Editing a minibinder against a bacterial HIT family protein

The site on this bacterial HIT family protein posed a problem of mixed chemistry. Its largely helical surface placed phenylalanines and isoleucines among lysines, serines and acidic residues, so a binder had to cover greasy patches without leaving the neighboring polar groups buried and unpaired. Every structure and every effect on binding described here came from computation, not measurement.

Target sequence: MTKEKGFLLNKKILNDTKLICDLPLCKFLLMNDSNYPWFILVPKRPNIIELFDLSKEERNQLDNEIYEVSKFINDSFKADKINIASLGNIVSQFHIHVIARFSNDKAWPEAVWGKFPSKNYNPSELKIILNKFRNFSEKFKINSI

Starting binder, 63 residues: GEFAEFTEEELEAFKSFIRKFPTPQVFEDMEELAEEVLKETGNEKLFKEMMDYVQERKKLLGI

Predicted complex (target, then binder):
Amino acid sequence: MTKEKGFLLNKKILNDTKLICDLPLCKFLLMNDSNYPWFILVPKRPNIIELFDLSKEERNQLDNEIYEVSKFINDSFKADKINIASLGNIVSQFHIHVIARFSNDKAWPEAVWGKFPSKNYNPSELKIILNKFRNFSEKFKINSI
Amino acid sequence: GEFAEFTEEELEAFKSFIRKFPTPQVFEDMEELAEEVLKETGNEKLFKEMMDYVQERKKLLGI
């Protein structure tokens, strides 16, 4: 609450994603594109545009959350690669993409941006994929921020 | 709960997810989901169908 005061999730991010859970620093979100297991981390801090707008402690926590999310996704989906990126040209609010990639996915070996139209999850598909993460936040029982 | 009415559409999504991500972790998670669905619905026929599907897919991959 204290450090999160004034934080508001960008409208386009909100509209394009589904909330998985809140982590100590970030909102952990699922991109609404069923072509790829594609996730987004958004630090719950106001006025963060770039990585360097976060404090050293916040950057350390972000690193830990990227590690835990990327490792979980890699192991859960048996990804051939994890792509981690921060672009921000369309939405300036700082956010990190974490994407499970497969040698047979639609865009391989290219980045996923601009390759194919997004394909929304239907409600049943959402229930199944979100259930996989139902206990993920328990990894962070100890609040380090 | 959330799966108290496990529909035919959700059963198809269950199977589709397993086909798309056939990993030991996904198989374990889907077995747990099938158990939760049984607990919430009492539907043993549905539970058997879900578990048989997971077992069939595990056999296909040798795990």
């Amino acid at each position: 609450m204290t450090k999160e005061k004034g934080f508001l999730l960008n409208k386009k991010i909100l509209n394009d994603t589904k909330l998985i859970c809140d982590l100590p620093l970030c909102k952990f979100l699922l991109m609404n594109d069923s072509n790829y297991p594609w996730f987004i981390l958004v630090p719950k801090r106001p006025n963060i545009i770039e990585l360097f707008d976060l404090s050293k402690e916040e950057r350390n926590q972000l690193d830990n959350e990227i590690y835990e999310v990327s490792k979980f996704i890699n192991d859960s989906f048996k990804a051939d690669k994890i792509n981690i990126a921060s672009l921000g040209n369309i939405v300036s609010q700082f956010h990190i993409h974490v994407i499970a990639r497969f040698s047979n996915d639609k865009a391989w070996p290219e980045a996923v941006w601009g390759k194919f139209p997004s394909k929304n999850y239907n409600p049943s598909e959402l229930k199944i994929i979100l259930n996989k993460f139902r206990n993920f936040s328990e990894k962070f029982k100890i609040n380090s921020i | 709960g959330e799966f108290a009415e496990f529909t035919e559409e959700e059963l198809e999504a269950f199977k589709s997810f397993i086909r798309k991500f056939p990993t030991p972790q996904v198989f374990e998670d889907m077995e747990e989901l099938a158990e939760e669905v049984l607990k919430e619905t009492g539907n043993e026929k549905l539970f058997k169908e879900m578990m048989d599907y997971v077992q069939e897919r595990k056999k296909l991959l040798g795990i």

The binder met the site with two helices and nearby loops. A script chose the edits, and each variant was compared with the current lead, initially the starting design. Edited residues always belong to the binder.

The first variant combined Glu2Asp and Phe6Met in the N-terminal loop, where Glu2 grazed the target's Lys127 and Phe6 rested on its Ile128. The pair was predicted to impair binding. No reliable binding mode emerged. A flexible methionine may have covered Ile128 less well than a ring, though the shorter acid could also have mattered.

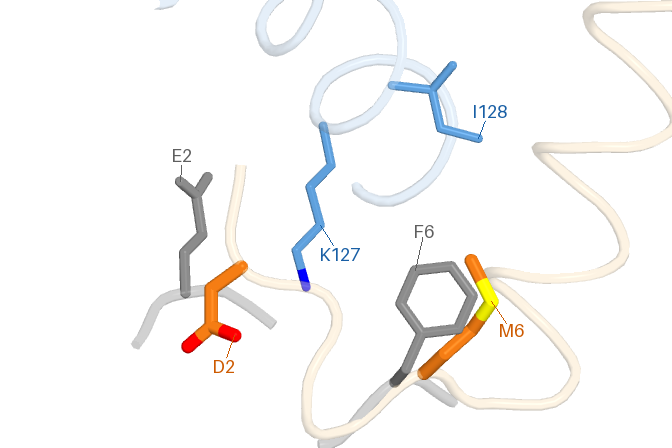
Glu2Asp and Phe6Met near target Lys127 and Ile128, with old side chains in gray, new ones in orange and target residues in blue. In every panel, a dashed line is a polar contact in that particular model; the text follows the consensus of the predictions, so the two can differ.

Ala13Ile and Phe17Asn changed the first helix. Ala13 lay against the target's Ser124 and Glu125, and Phe17 sat among its Phe77, Ile128, Ile129 and Lys132. The modelled interface deteriorated sharply, and the binder's placement became uncertain. Asparagine probably suited that greasy patch poorly, while a branched isoleucine may have crowded the target helix.

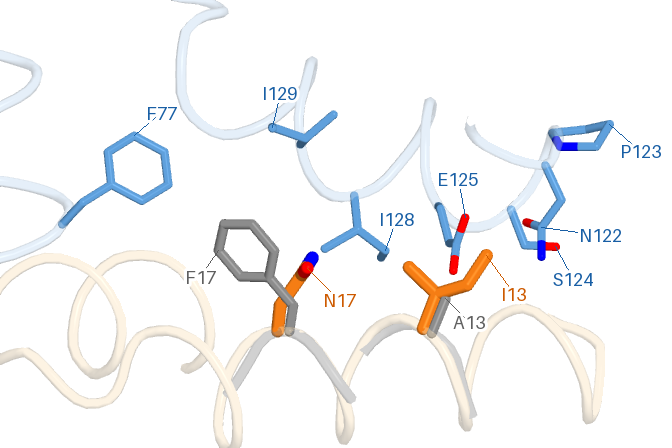
Phe17Asn and Ala13Ile overlaid on the lead's pose, with target residues including Phe77, Ser124, Glu125, Ile128 and Ile129.

Next came Glu2Leu, at the light contact with target Lys127, and Met30Phe, where the second helix met target Ile128. Predicted binding was essentially unchanged, and neither edit was kept. Leu2 lay against the target's Asn131, and Phe30 reached its Lys132 as well as Ile128. Gains near target Phe72, Asp75 and Ser76 may have been offset by losses at Ser34, Pro37 and Glu125.

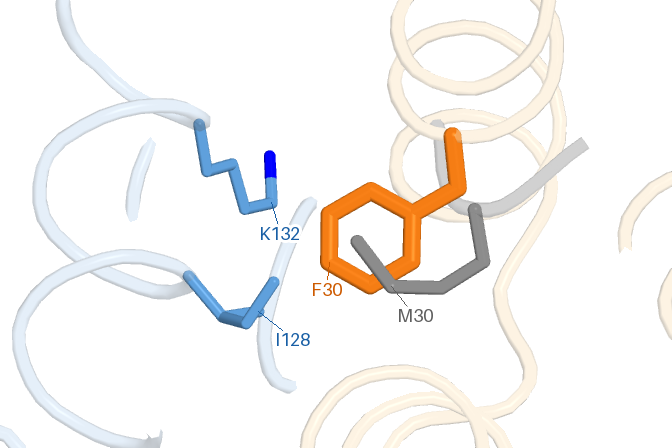
Met30Phe with target Ile128 and Lys132.

Phe21Leu altered a loop residue nestled against the target's Pro37, Phe77 and Phe102, while Glu32Leu altered a position with no persistent target contact. This variant was expected to be a much weaker binder. It could not be docked with confidence. Leucine kept the hydrophobic character at position 21, so the loss may reflect a need for the ring's size and flat face, although Glu32Leu could have contributed.

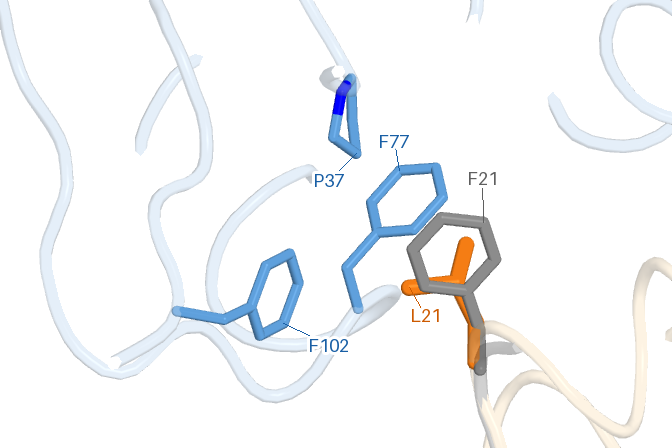
Phe21Leu overlaid on the lead's pose, with target Pro37, Phe77 and Phe102.

Ala13Phe was paired with Leu33His. The alanine faced target Ser124 and Glu125, and the leucine brushed target Ile128 and Asn131. Together the edits were predicted to destabilize the complex severely, leaving no dependable arrangement to inspect. A ring may not have fitted where a methyl group had been, and histidine brought polarity to a hydrophobic edge.

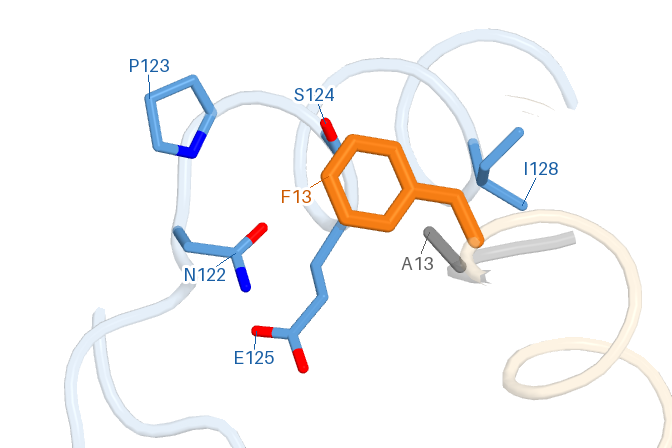
Ala13Phe overlaid on the lead's pose, with target Asn122, Pro123, Ser124, Glu125 and Ile128.

Phe14Leu and Val26Gly replaced residues that only skimmed the target, Phe14 at Ile128 and Val26 at Ser76 and Lys132. The modelled interaction got much weaker, with no settled binding mode. Such light contacts did not explain the loss. Glycine may have loosened the second helix, or Phe14 may have supported the binder's own core.

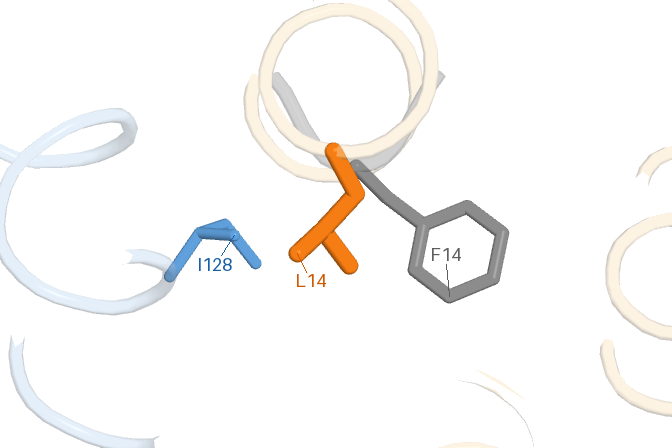
Phe14Leu overlaid on the lead's pose, with target Ile128.

Thr23Glu changed a loop residue lying against target Lys78 and came with Leu33His, at the edge of target Ile128 and Asn131. The combination was predicted to impair binding greatly. The binder's position was unresolved, so there was no evidence of a salt bridge to Lys78. Threonine may have helped shape the loop, but the histidine was equally suspect.

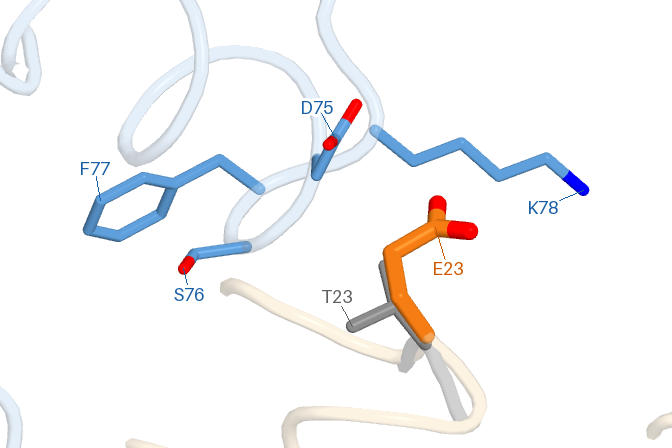
Thr23Glu overlaid on the lead's pose, with target Asp75, Ser76, Phe77 and Lys78.

Thr23Gln, at the same contact with target Lys78, was tried with Phe14Leu, beside target Ile128. The modelled interface deteriorated badly and lacked a trustworthy geometry. Both longer replacements for Thr23, charged and neutral, had now fared poorly, consistent with a preference for a compact residue. Each, however, had a partner edit that also appeared in another heavy loss.

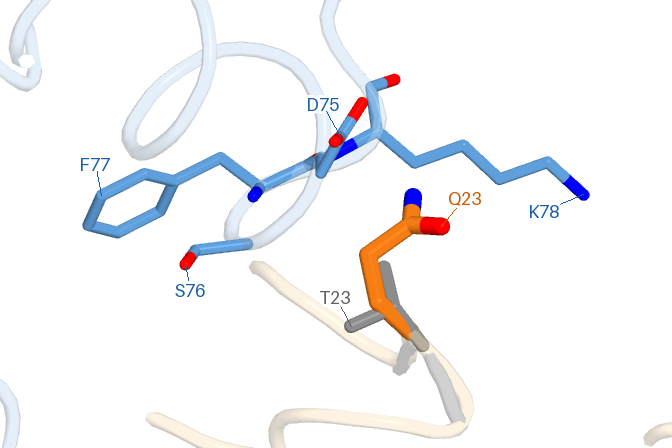
Thr23Gln overlaid on the lead's pose, with target Asp75, Ser76, Phe77 and Lys78.

Glu9Ser shortened a residue that just reached target Ser124, and Phe17Tyr added a hydroxyl to the ring among target Phe77, Ile128, Ile129 and Lys132. The modelled interaction stayed about as strong, so the current lead remained. Ser9 formed a hydrogen bond to Ser124, and Tyr17 kept the same neighbors. The patch apparently tolerated a hydroxyl on an intact ring.

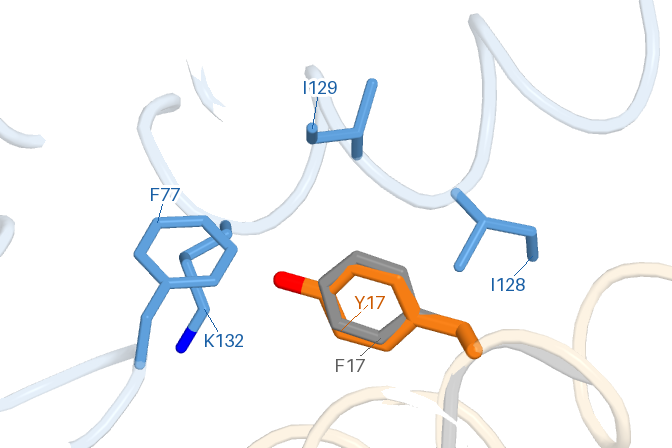
Phe17Tyr with target Phe77, Ile128, Ile129 and Lys132.

Glu5Asn and Glu10Asp followed. Glu5 had no lasting target contact, whereas Glu10 leaned on target Ser124 and Lys127 and formed a salt bridge with the lysine. The pair was predicted to improve binding substantially, and this variant became the current lead. Asp10 kept the salt bridge and added hydrogen bonds to Ser124, including one involving backbone. Asn5 merely grazed Lys127, and binder Gln25 left target Ser76. The shorter acid plausibly held its carboxylate where it could serve both serine and lysine, though the edits were not separated.

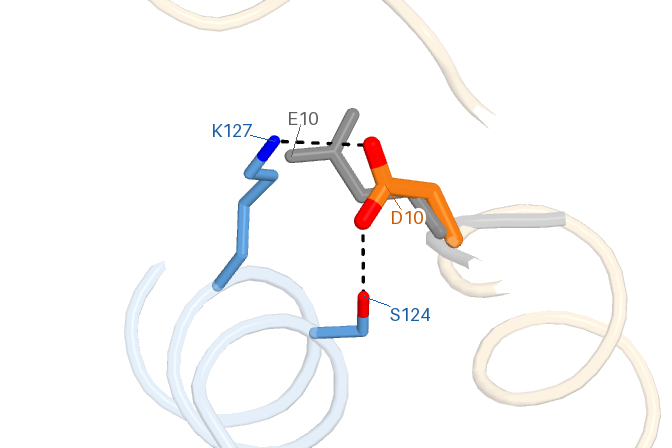
Glu10Asp with target Ser124 and Lys127.

Phe17Leu removed the ring from the patch around target Phe77 and Ile128, and Val26Phe enlarged a residue now resting on target Lys132. Predicted binding hardly changed, and the edits were dropped. The binder shifted, with Leu17 against target Tyr121, Glu125, Ile128 and Ile129, and Phe26 against Phe77 and Lys132. Binder Ser16 and Lys20 gained hydrogen bonds, while Asp10 lost part of its hold. The new ring may have compensated for the old one by covering Phe77.

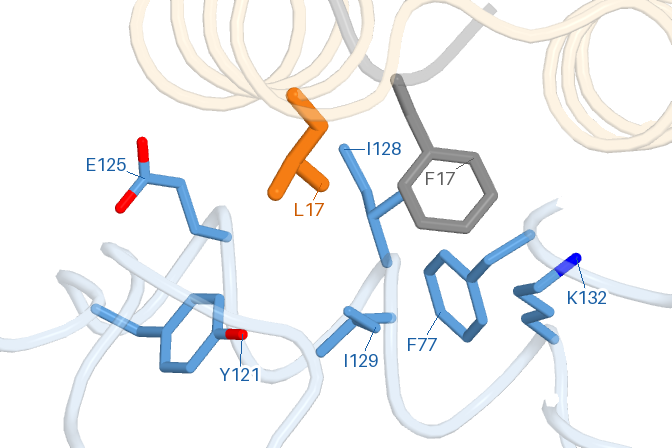
Phe17Leu with target Phe77, Tyr121, Glu125, Ile128, Ile129 and Lys132.

Val26Asn and Leu33Phe changed the second helix, where Val26 rested on target Lys132 and Leu33 brushed target Ile128 and Asn131. The edits were predicted to stabilize the complex markedly, and both passed into the current lead. Asn26 hydrogen-bonded to Lys132 and the backbone of target Ser76, while Phe33 settled against Ile128 and Asn131. Binder Thr23 moved from target Lys78 to bond with the backbone of Asp75, and Gln25 returned to Ser76, although Phe17 left target Ile129 and Phe21 left Pro37. The amide probably satisfied polar groups that valine could not, while the larger ring filled out the edge.

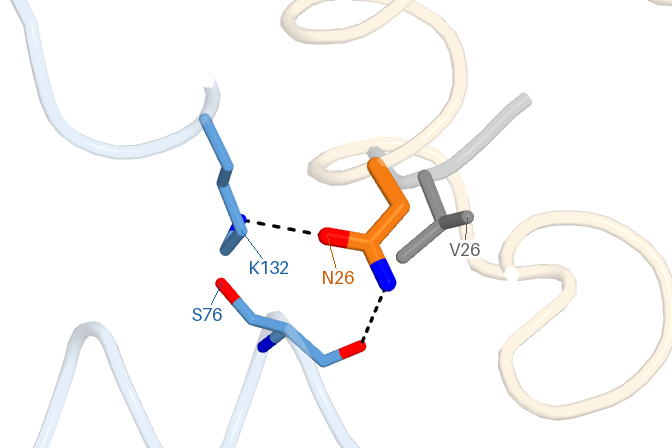
Val26Asn with target Ser76 and Lys132.

Glu2Lys reversed the charge of a residue now hydrogen-bonded to target Asn131, and Asn26Val removed the amide linking target Ser76 and Lys132. The result was expected to be a far weaker binder. Lys2 kept the bond to Asn131, but Val26 made only glancing contact, and Thr23 lost its bonds to the backbone of target Asp75 and Ser76. This suggested that Asn26 anchored the local polar network, though a positive charge near target Lys127 may also have hurt.

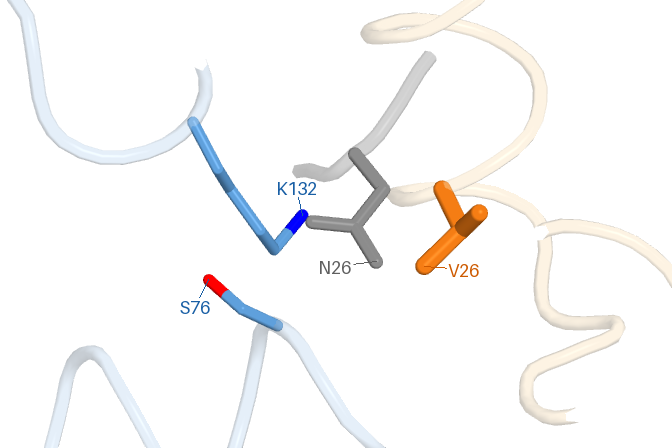
Asn26Val with target Ser76 and Lys132.

Phe21Glu replaced the ring against target Phe77 and Phe102, and Met30Tyr replaced the side chain on target Ile128 and Lys132. The modelled interaction weakened drastically, and no credible placement was found. Burying a carboxylate against aromatic rings would be costly. Since position 30 had earlier accepted phenylalanine, Glu21 seemed the likelier cause.

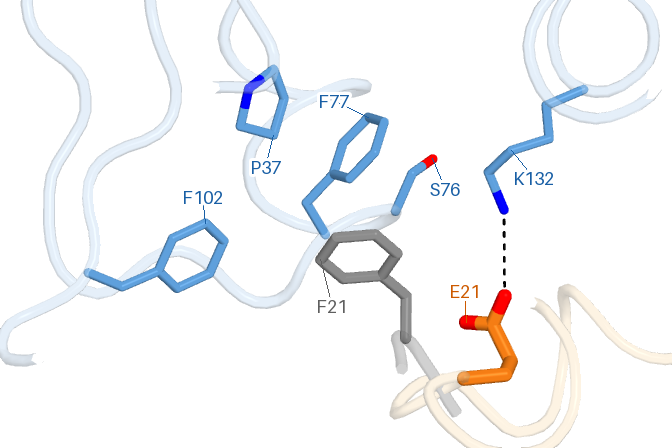
Phe21Glu overlaid on the lead's pose, with target Pro37, Ser76, Phe77, Phe102 and Lys132.

Ala13Tyr, facing target Ser124, was combined with Asn26His, between target Ser76 and Lys132. These edits were predicted to destabilize the complex strongly, and the binding mode was left undefined. Histidine may not have reproduced the amide's bonding geometry. Every larger residue tried at position 13 had accompanied a heavy loss, suggesting limited room, although none was tested alone.

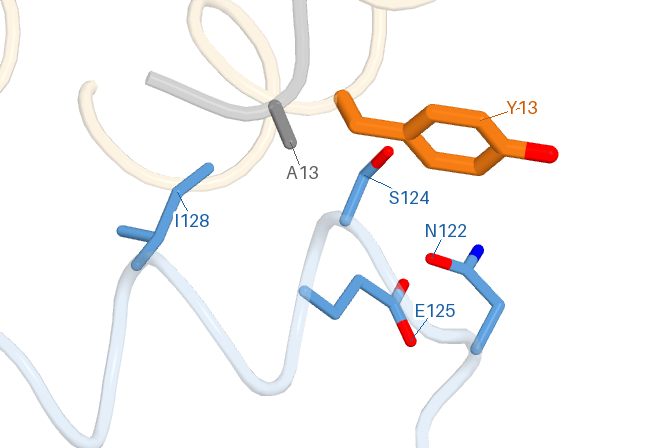
Ala13Tyr overlaid on the lead's pose, with target Asn122, Ser124, Glu125 and Ile128.

Phe21Met and Phe33Leu removed the rings lying on target Phe77 and Phe102 and on target Ile128 and Asn131, respectively. The modelled interface deteriorated greatly. Met21 reached Phe77 but not Phe102, Leu33 only skimmed its neighbors, and Thr23 slipped from target Asp75 and Ser76 back to Lys78. The slimmer side chains apparently covered too little surface, even with Asn26 present, but their separate costs were unknown.

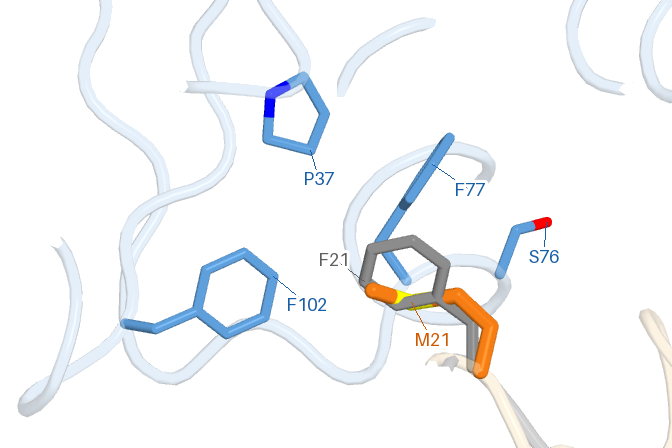
Phe21Met with target Pro37, Ser76, Phe77 and Phe102.

Asn5Asp added a charge at the faint contact with target Lys127, and Phe17Arg changed the residue among target Phe77, Ile128 and Lys132. The pair was predicted to impair binding severely. The binder had no well-defined position. Arginine probably brought charge into a hydrophobic patch beside a lysine, fitting the earlier tolerance of tyrosine and leucine and the loss with asparagine.

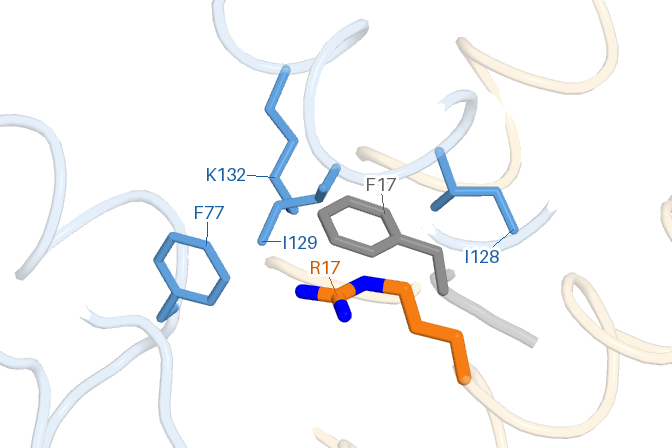
Phe17Arg overlaid on the lead's pose, with target Phe77, Ile128, Ile129 and Lys132.

The best design overall carried Glu5Asn, Glu10Asp, Val26Asn and Leu33Phe. Its interface was modelled with confidence, and it was expected to be a much stronger binder than the start.

Final sequence: GEFANFTEEDLEAFKSFIRKFPTPQNFEDMEEFAEEVLKETGNEKLFKEMMDYVQERKKLLGI

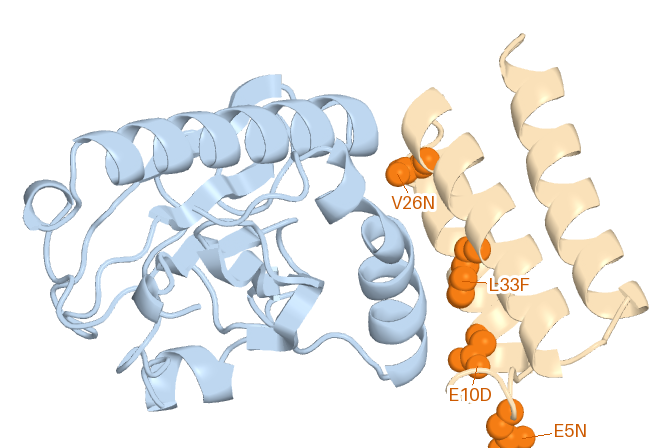
The final complex, with the target in pale blue, the binder in pale orange and side chains that differ from the start as orange spheres.

For this target, the predictions favored a hydrophobic center flanked by short polar side chains. In the center, they favored phenylalanine at binder position 21 against target Phe77 and Phe102, a sizeable hydrophobic or aromatic residue at 17, and nonpolar cover for target Ile128 from Phe14, Met30 and Phe33. On the flanks, they favored aspartate at 10 for target Ser124 and Lys127, and asparagine at 26 for target Ser76 and Lys132, supported by binder Thr23 on the target's backbone and Asp29 in a salt bridge with Lys132. Because the edits came in pairs, these assignments remain inferences. The predictions argued against bulk at 13, longer side chains at 23, small polar or charged residues at 17, glycine at 26, histidine at 26 or 33, and giving up the rings at 6, 14 or 21.